# Mutating a minibinder against a bacterial universal stress protein

The binder covers the C-terminal strand of a bacterial universal stress protein, together with parts of two neighboring helices and the N-terminal loop. It is a 78-residue minibinder that meets this surface mainly with its third strand and first helix.

Target sequence: MLQEYKKIMVGIDGSVESANAFDKAVAVAKRNDAELLLVNVIDLRAFQSISTYDTMVAEDTKKGAENLVADFAEEARAAGLDNVRTRVEFGAPKVMMATTIPDEEKVDLLMIGATGLSYIERLFIGSVAQYIVTHAKCDTLIVR

Starting binder: HPPEVRIEEVEVFPQGEDGNAHLISLRLNTDGRERRLFVKVEGPFTEENVSQVFESLLPHVGLSEEDIRELLRRIFNR

This is the structural model for those sequences.
């Protein structure tokens, strides 16, 4: 008997790792007849080191992120998955990806690409991925 | 020739306060290239539960039914 996933979330950040995770998420969503949610979180904390928040820069950044996830949504539809949505949020990526968005959306499978290297209990995964492993309350597939 | 997948390493780490989740770290070699996958499985750590998760996910990342059977053997039977 297969585990049934109904709502699958994948993180999108423009990296090769997130694109690879996206390809796999489309395949899993099609097999499960699930909704696929494409999420990008813009890290507002990167702006805190600049001393001022510029609303024009934030709007341009958001527009770029929206175009990015829309391009992936279009690719998912071209691959035969029509049940796809996008979400772009400002916030703390770790918390937003691990708890806030999954709880709000009732996500039962979280997929991410692991970017970069870090040492966490003999694991070589990114800091966002490590946080998700520790705090998320749904099944998770991390693709490297 | 079809891609050749070798399972290099399998490690299991308890997660969560009461160990109600487990992280399964997979290090694979596909046609000479190293790949790493991490599967976090919620709920009871049993062969049935893990098998259901693996069968739902791992074929989509290139693992055969035989590969999954070997993973389960390493995790639960040694």
């Amino acid at each position: 008997m297969l585990q049934e996933y109904k709502k699958i979330m994948v993180g999108i950040d423009g990296s090769v790792e997130s694109a690879n995770a996206f390809d796999k998420a489309v395949a899993v969503a099609k097999r499960n007849d699930a909704e696929l949610l494409l999420v990008n979180v813009i890290d507002l904390r990167a702006f805190q080191s600049i001393s001022t928040y510029d609303t024009m820069v934030a709007e341009d950044t958001k527009k770029g992120a929206e175009n990015l996830v829309a391009d992936f949504a279009e690719e998912a539809r071209a691959a035969g998955l029509d049940n796809v949505r996008t979400r772009v949020e400002f916030g703390a990526p770790k918390v937003m990806m691990a708890t806030t968005i999954p709880d709000e959306e009732k996500v039962d499978l979280l997929m991410i690409g692991a970017t970069g290297l870090s040492y966490i209990e003999r694991l070589f995964i990114g800091s966002v991925a490590q946080y998700i492993v520790t705090h998320a309350k749904c099944d998770t597939l991390i693709v490297r | 020739h079809p891609p050749e997948v070798r399972i290099e390493e399998v490690e299991v780490f308890p997660q969560g306060e009461d160990g109600n989740a487990h992280l399964i770290s997979l290090r694979l070699n596909t046609d000479g290239r190293e790949r790493r996958l991490f599967v976090k499985v919620e709920g009871p750590f049993t062969e049935e539960n893990v098998s259901q998760v693996f069968e739902s996910l791992l074929p989509h990342v290139g693992l055969s039914e035989e590969d999954i059977r070997e993973l389960l053997r390493r995790i639960f039977n040694r």

All structures here are computed models of the two proteins together, and every outcome is a prediction drawn from them, with nothing measured. Each trial mutates the binder and is compared with the parent sequence, the best design up to that point.

## Trial 1: V39E

V39E is expected to hurt. The binder's V39, on strand 3, only grazes target T140 and L141, and the glutamate variant has no reliable modeled placement. A charge may fit poorly beside the target's strand, where valine is nonpolar and favors sheet structure.

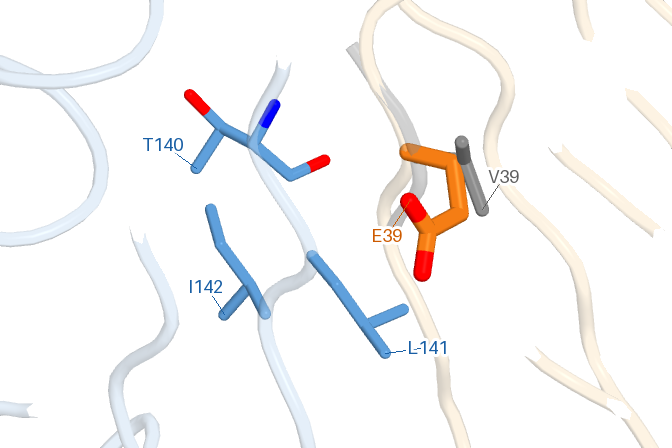
V39E laid onto the parent's pose near target T140, L141 and I142, with the old side chain gray, the new one orange and target residues blue. Dashes in these pictures mark polar contacts in a single prediction; the description keeps to bonds found in a majority of the models.

## Trial 2: Q52R

Q52R gives a far better predicted binder. The binder's Q52, in helix 1, makes a backbone hydrogen bond with target Q3. Arginine instead rests against target E4 and forms salt bridges with E4 and D139, while the pose shifts and binder S56 also reaches E4. Pairing a long, positive side chain with these acids probably explains the gain. Q52R joins the parent sequence.

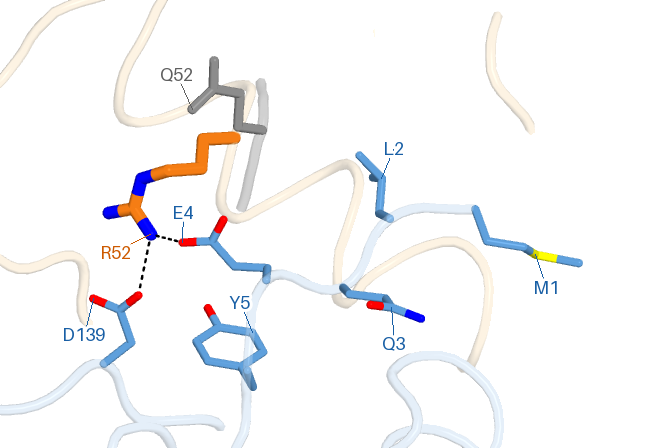
Q52R beside target residues M1 through Y5 and D139.

## Trial 3: L23F

L23F is far inferior by the score. Leucine on binder strand 2 lies against target V133, whereas the phenylalanine variant cannot be placed with confidence. Both residues are hydrophobic, so the ring's size or shape is the likely problem.

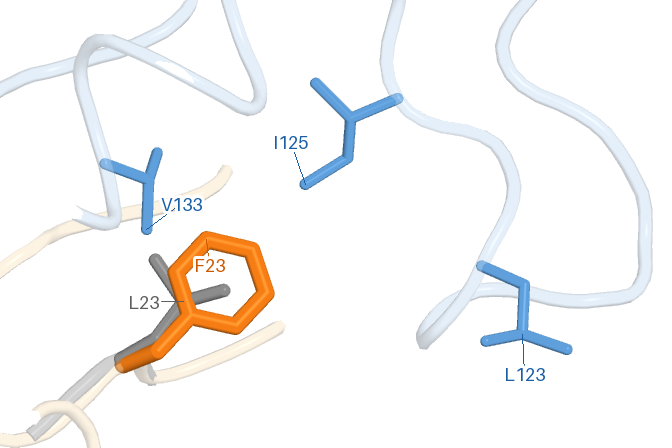
L23F with target L123, I125 and V133.

## Trial 4: N49R

N49R is predicted to be very helpful. The binder's N49, in helix 1, has no consistent partner, but arginine forms salt bridges with target E4 and D139. The acidic patch apparently accommodates a second positive charge. Elsewhere, binder L57 gains contact with target L141 and binder P59 with target R31, while binder S56 and H60 lose their packing against target E4 and V28, respectively. N49R is carried forward.

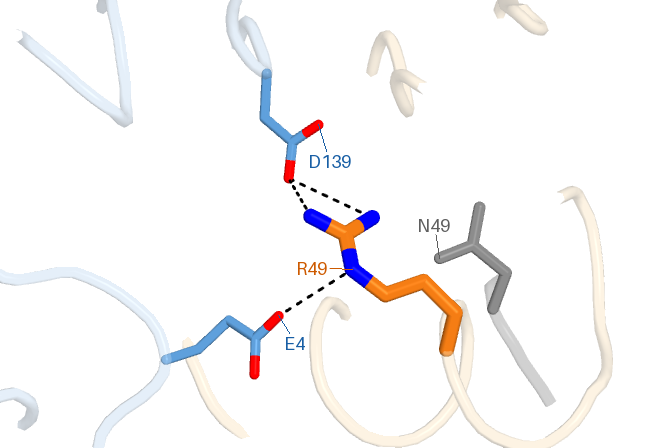
N49R with target E4 and D139.

## Trial 5: E55D

E55D leaves the score about level. Glutamate in binder helix 1 brushes target R31, and with the shorter aspartate the backbone hydrogen-bonds to that arginine. A like-charge approach between binder R35 and target K24 also disappears. These changes bring no net advantage, so the parent sequence stays.

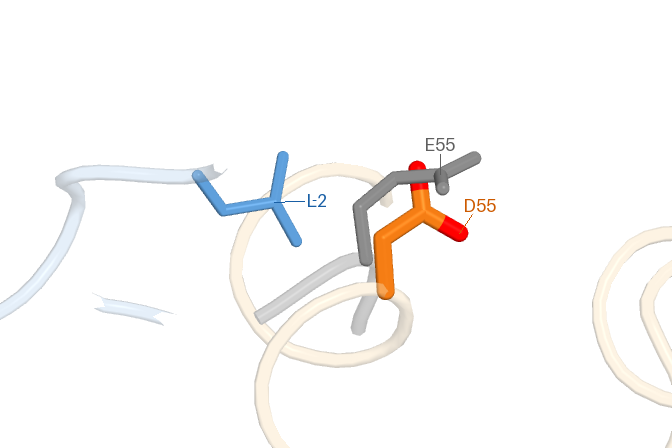
E55D near target L2.

## Trial 6: L57A

L57A is predicted to be harmless. Leucine in binder helix 1 sits against target Y5, V28, L109 and L141, whereas alanine only skims Y5, V28 and L141. Binder S56 regains target E4, and binder R35 is no longer close to target K24. These changes might compensate, but the contacts do not clearly explain why losing so much hydrophobic packing is tolerated. L57 is retained.

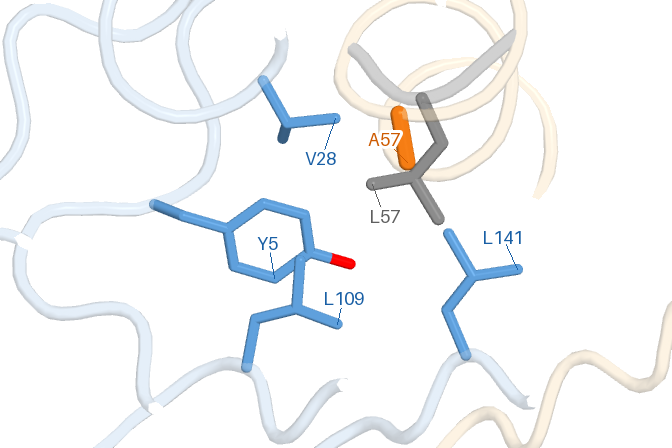
L57A among target Y5, V28, L109 and L141.

## Trial 7: K40L

K40L is expected to hurt badly. Lysine on binder strand 3 hydrogen-bonds to the backbone of target V133 and A136, lies along V133 and T140, and pairs its own backbone with T140. With leucine the binder adopts a different pose, in which this residue touches target I125 and pairs with I142. The lysine's amino group probably fixes the alignment by reaching carbonyls at the end of the target helix.

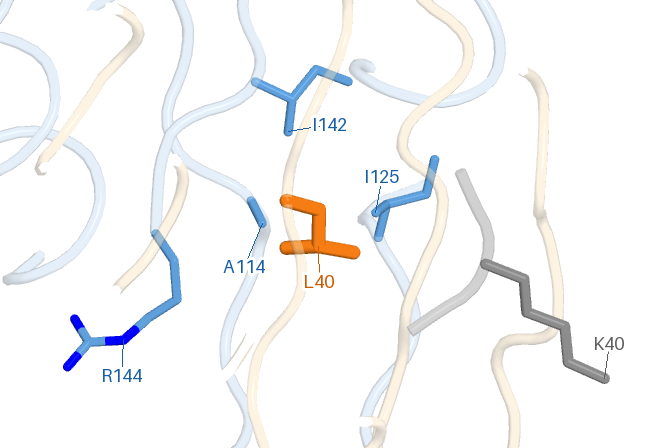
K40L with the old binder laid onto the new pose, near target A114, I125, I142 and R144.

## Trial 8: F38Y

F38Y makes little difference to the score. Phenylalanine on binder strand 3 contacts target L123, I125 and I142 and shares backbone hydrogen bonding with I142. Tyrosine preserves all this, touches target R144 and hydrogen-bonds to the backbone of L123. The shared ring seems to do the useful work, and F38 stays.

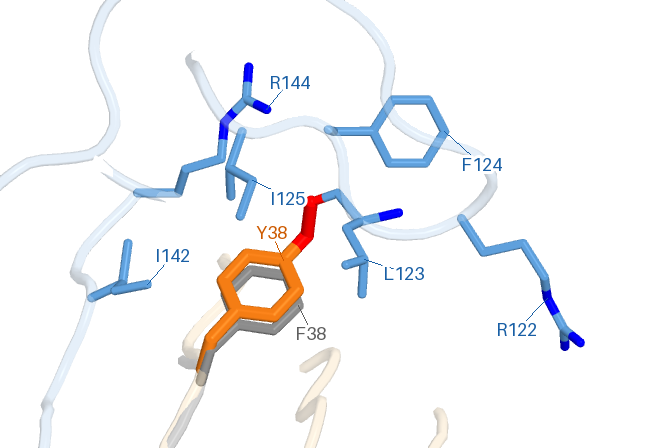
F38Y with target R122 through I125, I142 and R144.

## Trial 9: K40N

K40N yields a much poorer predicted binder. Asparagine keeps lysine's contact with target V133 and the backbone pairing with T140, but loses the packing against T140 and the hydrogen bonds to the V133 and A136 backbone. Polarity alone appears insufficient: like leucine, asparagine lacks both lysine's reach and its charge.

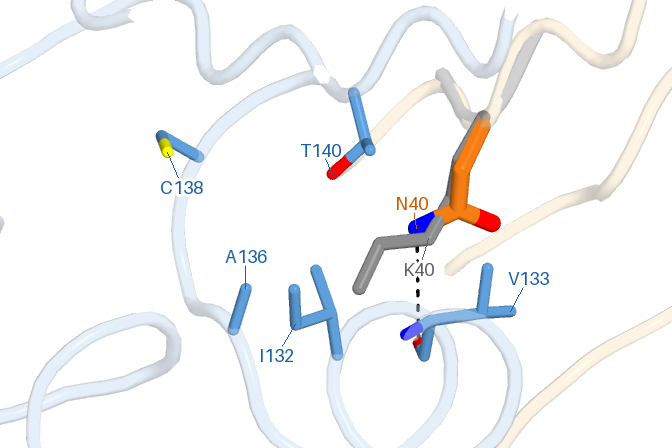
K40N with target I132, V133, A136, C138 and T140.

## Trial 10: Q15D

Q15D is predicted to be very harmful. Glutamine on binder strand 1 rests on target V133, which the shorter aspartate hardly reaches. Reduced coverage of the valine, or a charge beside its nonpolar surface, could account for the loss.

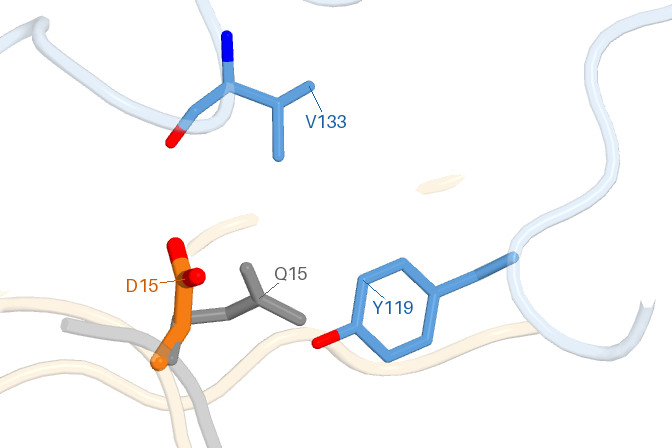
Q15D near target Y119 and V133.

## Trial 11: V39P

By the score, V39P is far inferior. The binder valine's light contact with target T140 and L141 gives way to a complex with no dependable pose. Proline lacks a backbone NH and may distort strand 3. Together with V39E, this suggests that the position supports the strand's structure despite making little direct contact.

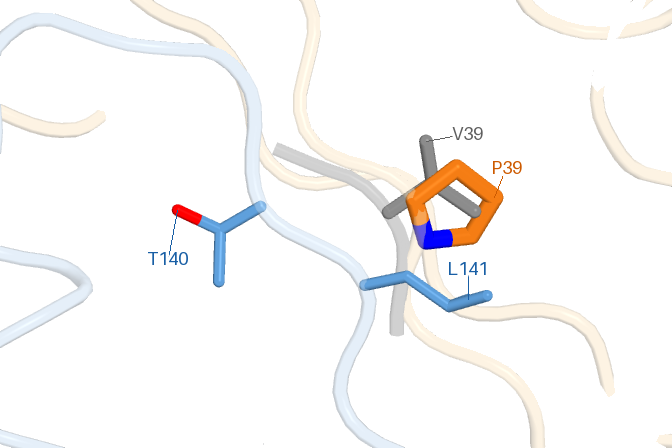
V39P laid onto the parent's pose near target T140 and L141.

## Trial 12: H60E

H60E is superior by the score. Histidine in binder helix 1 touches target A27, and its backbone hydrogen-bonds to target K24. Glutamate lies against A27, V28 and R31 and forms a salt bridge with R31, the likely source of the gain. Binder S56 also gains a hydrogen bond to the target E4 backbone, while binder L57 loses target L141. H60E enters the parent sequence.

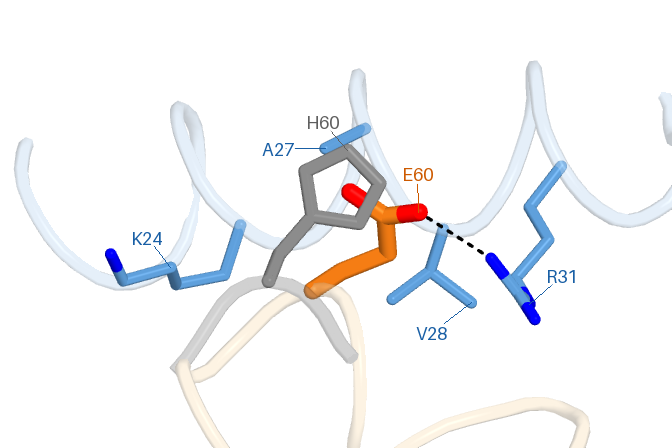
H60E with target K24, A27, V28 and R31.

## Trial 13: E55A

E55A makes a poorer predicted binder. Like the glutamate it replaces, alanine touches target L2 and hydrogen-bonds through its backbone to target R31. Binder E60 trades target A27 for packing and a salt bridge with K24, and binder P59 picks up A27. Binder L37 and L57 lose target V143 and L109, respectively. The cost may come from this rearrangement or from removing negative charge near R31.

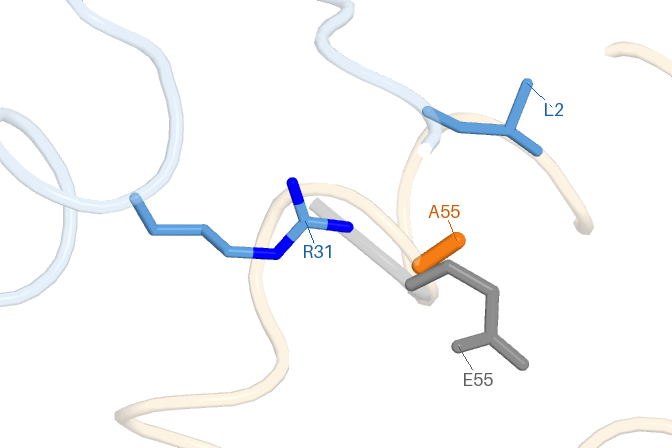
E55A with target L2 and R31.

## Trial 14: E55D

E55D, now tested alongside E60, is again predicted to be harmless. Aspartate keeps glutamate's contact with target L2 and its backbone bond to R31, and binder L57 recovers target L141. Since alanine fares worse, charge may matter more here than length, although neither acid forms a salt bridge with the target. E55 remains.

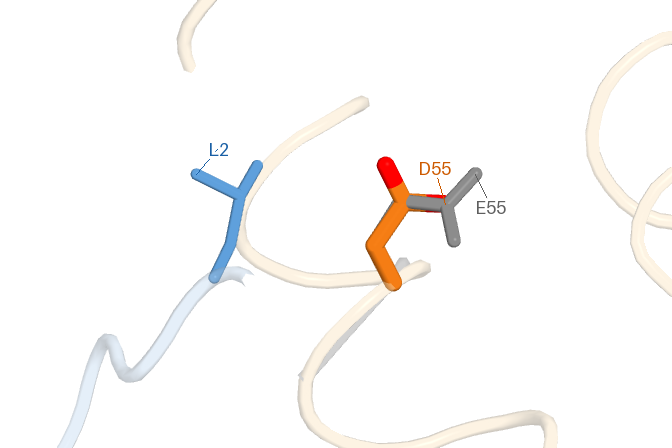
E55D beside target L2.

## Trial 15: V53L

V53L is expected to hurt considerably. Valine and leucine at this position in binder helix 1 both make only glancing contact with target Y5 and D139, so the contacts leave the result unexplained. The larger residue might disturb the binder's own packing.

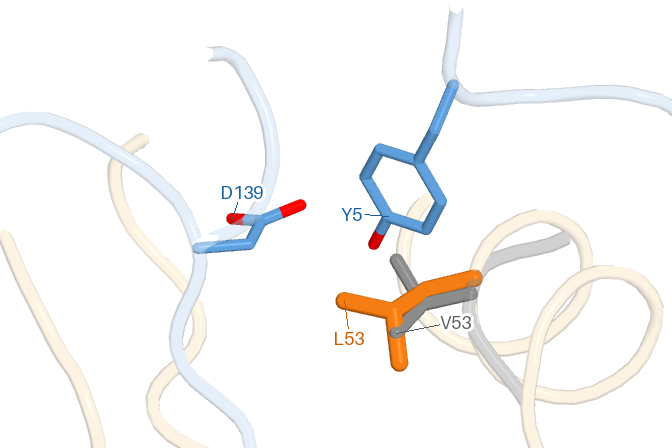
V53L near target Y5 and D139.

## Trial 16: K40F

The K40F variant is a far poorer predicted binder. In the current parent sequence, lysine hydrogen-bonds to the backbone of target I132, V133 and A136 and pairs with T140. Phenylalanine loses these bonds and settles against target I125, Q130 and V133 in a different pose. As with leucine, hydrophobic contact seems unable to replace the amino group.

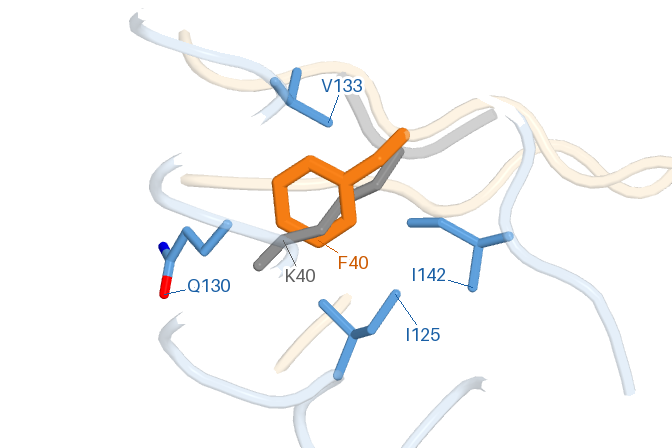
K40F with the old binder laid onto the new pose, near target I125, Q130, V133 and I142.

## Trial 17: L37M

L37M scores about the same as the parent sequence. Leucine on binder strand 3 rests against target V143, while methionine lightly touches I142 and V143. Close packing here appears dispensable, at least with another nonpolar residue. L37 is kept.

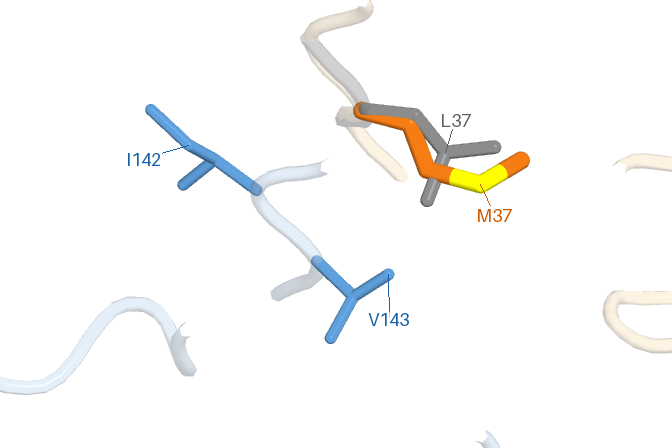
L37M with target I142 and V143.

## Trial 18: E42R

E42R is predicted to be harmful. Glutamate on binder strand 3 contacts target K137 and C138, and its backbone hydrogen-bonds to D139. Arginine retains these contacts and adds a hydrogen bond to the K137 backbone, while binder L57 loses target V28. Placing a positive charge beside K137 may outweigh the added bond.

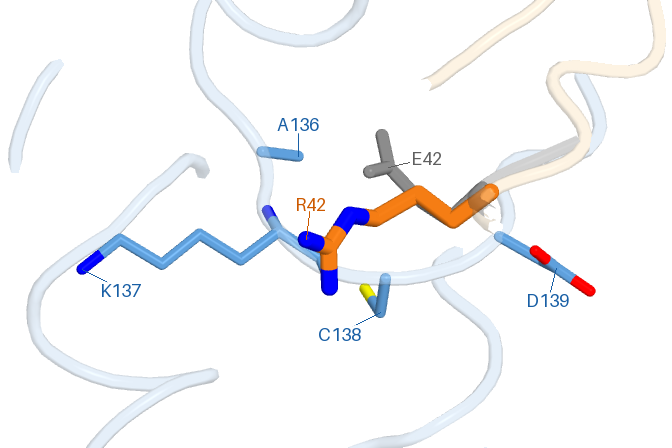
E42R with target A136, K137, C138 and D139.

## The final design and what the target favors

The best design carries N49R/Q52R/H60E. It is a far better predicted binder than the starting sequence, and its interface is modeled with confidence.

Final binder: HPPEVRIEEVEVFPQGEDGNAHLISLRLNTDGRERRLFVKVEGPFTEERVSRVFESLLPEVGLSEEDIRELLRRIFNR

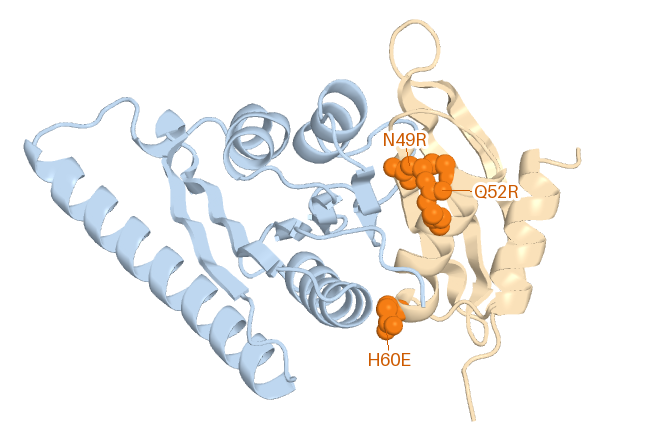
The final complex, with the target pale blue, the binder pale orange and the side chains that differ from the start as orange spheres.

The predictions favor a binder strand paired with the target's C-terminal strand, through binder R36, F38 and K40 opposite target R144, I142 and T140. Position 40 calls for lysine, which reaches the backbone of target I132, V133 and A136; leucine, asparagine and phenylalanine all carry large predicted costs. Either phenylalanine or tyrosine serves at 38, and binder Q15 and L23 are the preferred cover for target V133.

On the binder's helix, the models favor complementary charges: arginines at 49 and 52 for the acidic patch of target E4 and D139, and glutamate at 60 for target R31. Either acid suits 55, while 57 tolerates alanine and 37 tolerates methionine.

The predictions argue against glutamate or proline at binder position 39, larger residues such as phenylalanine at 23 or leucine at 53, aspartate at 15, arginine at 42 and alanine at 55.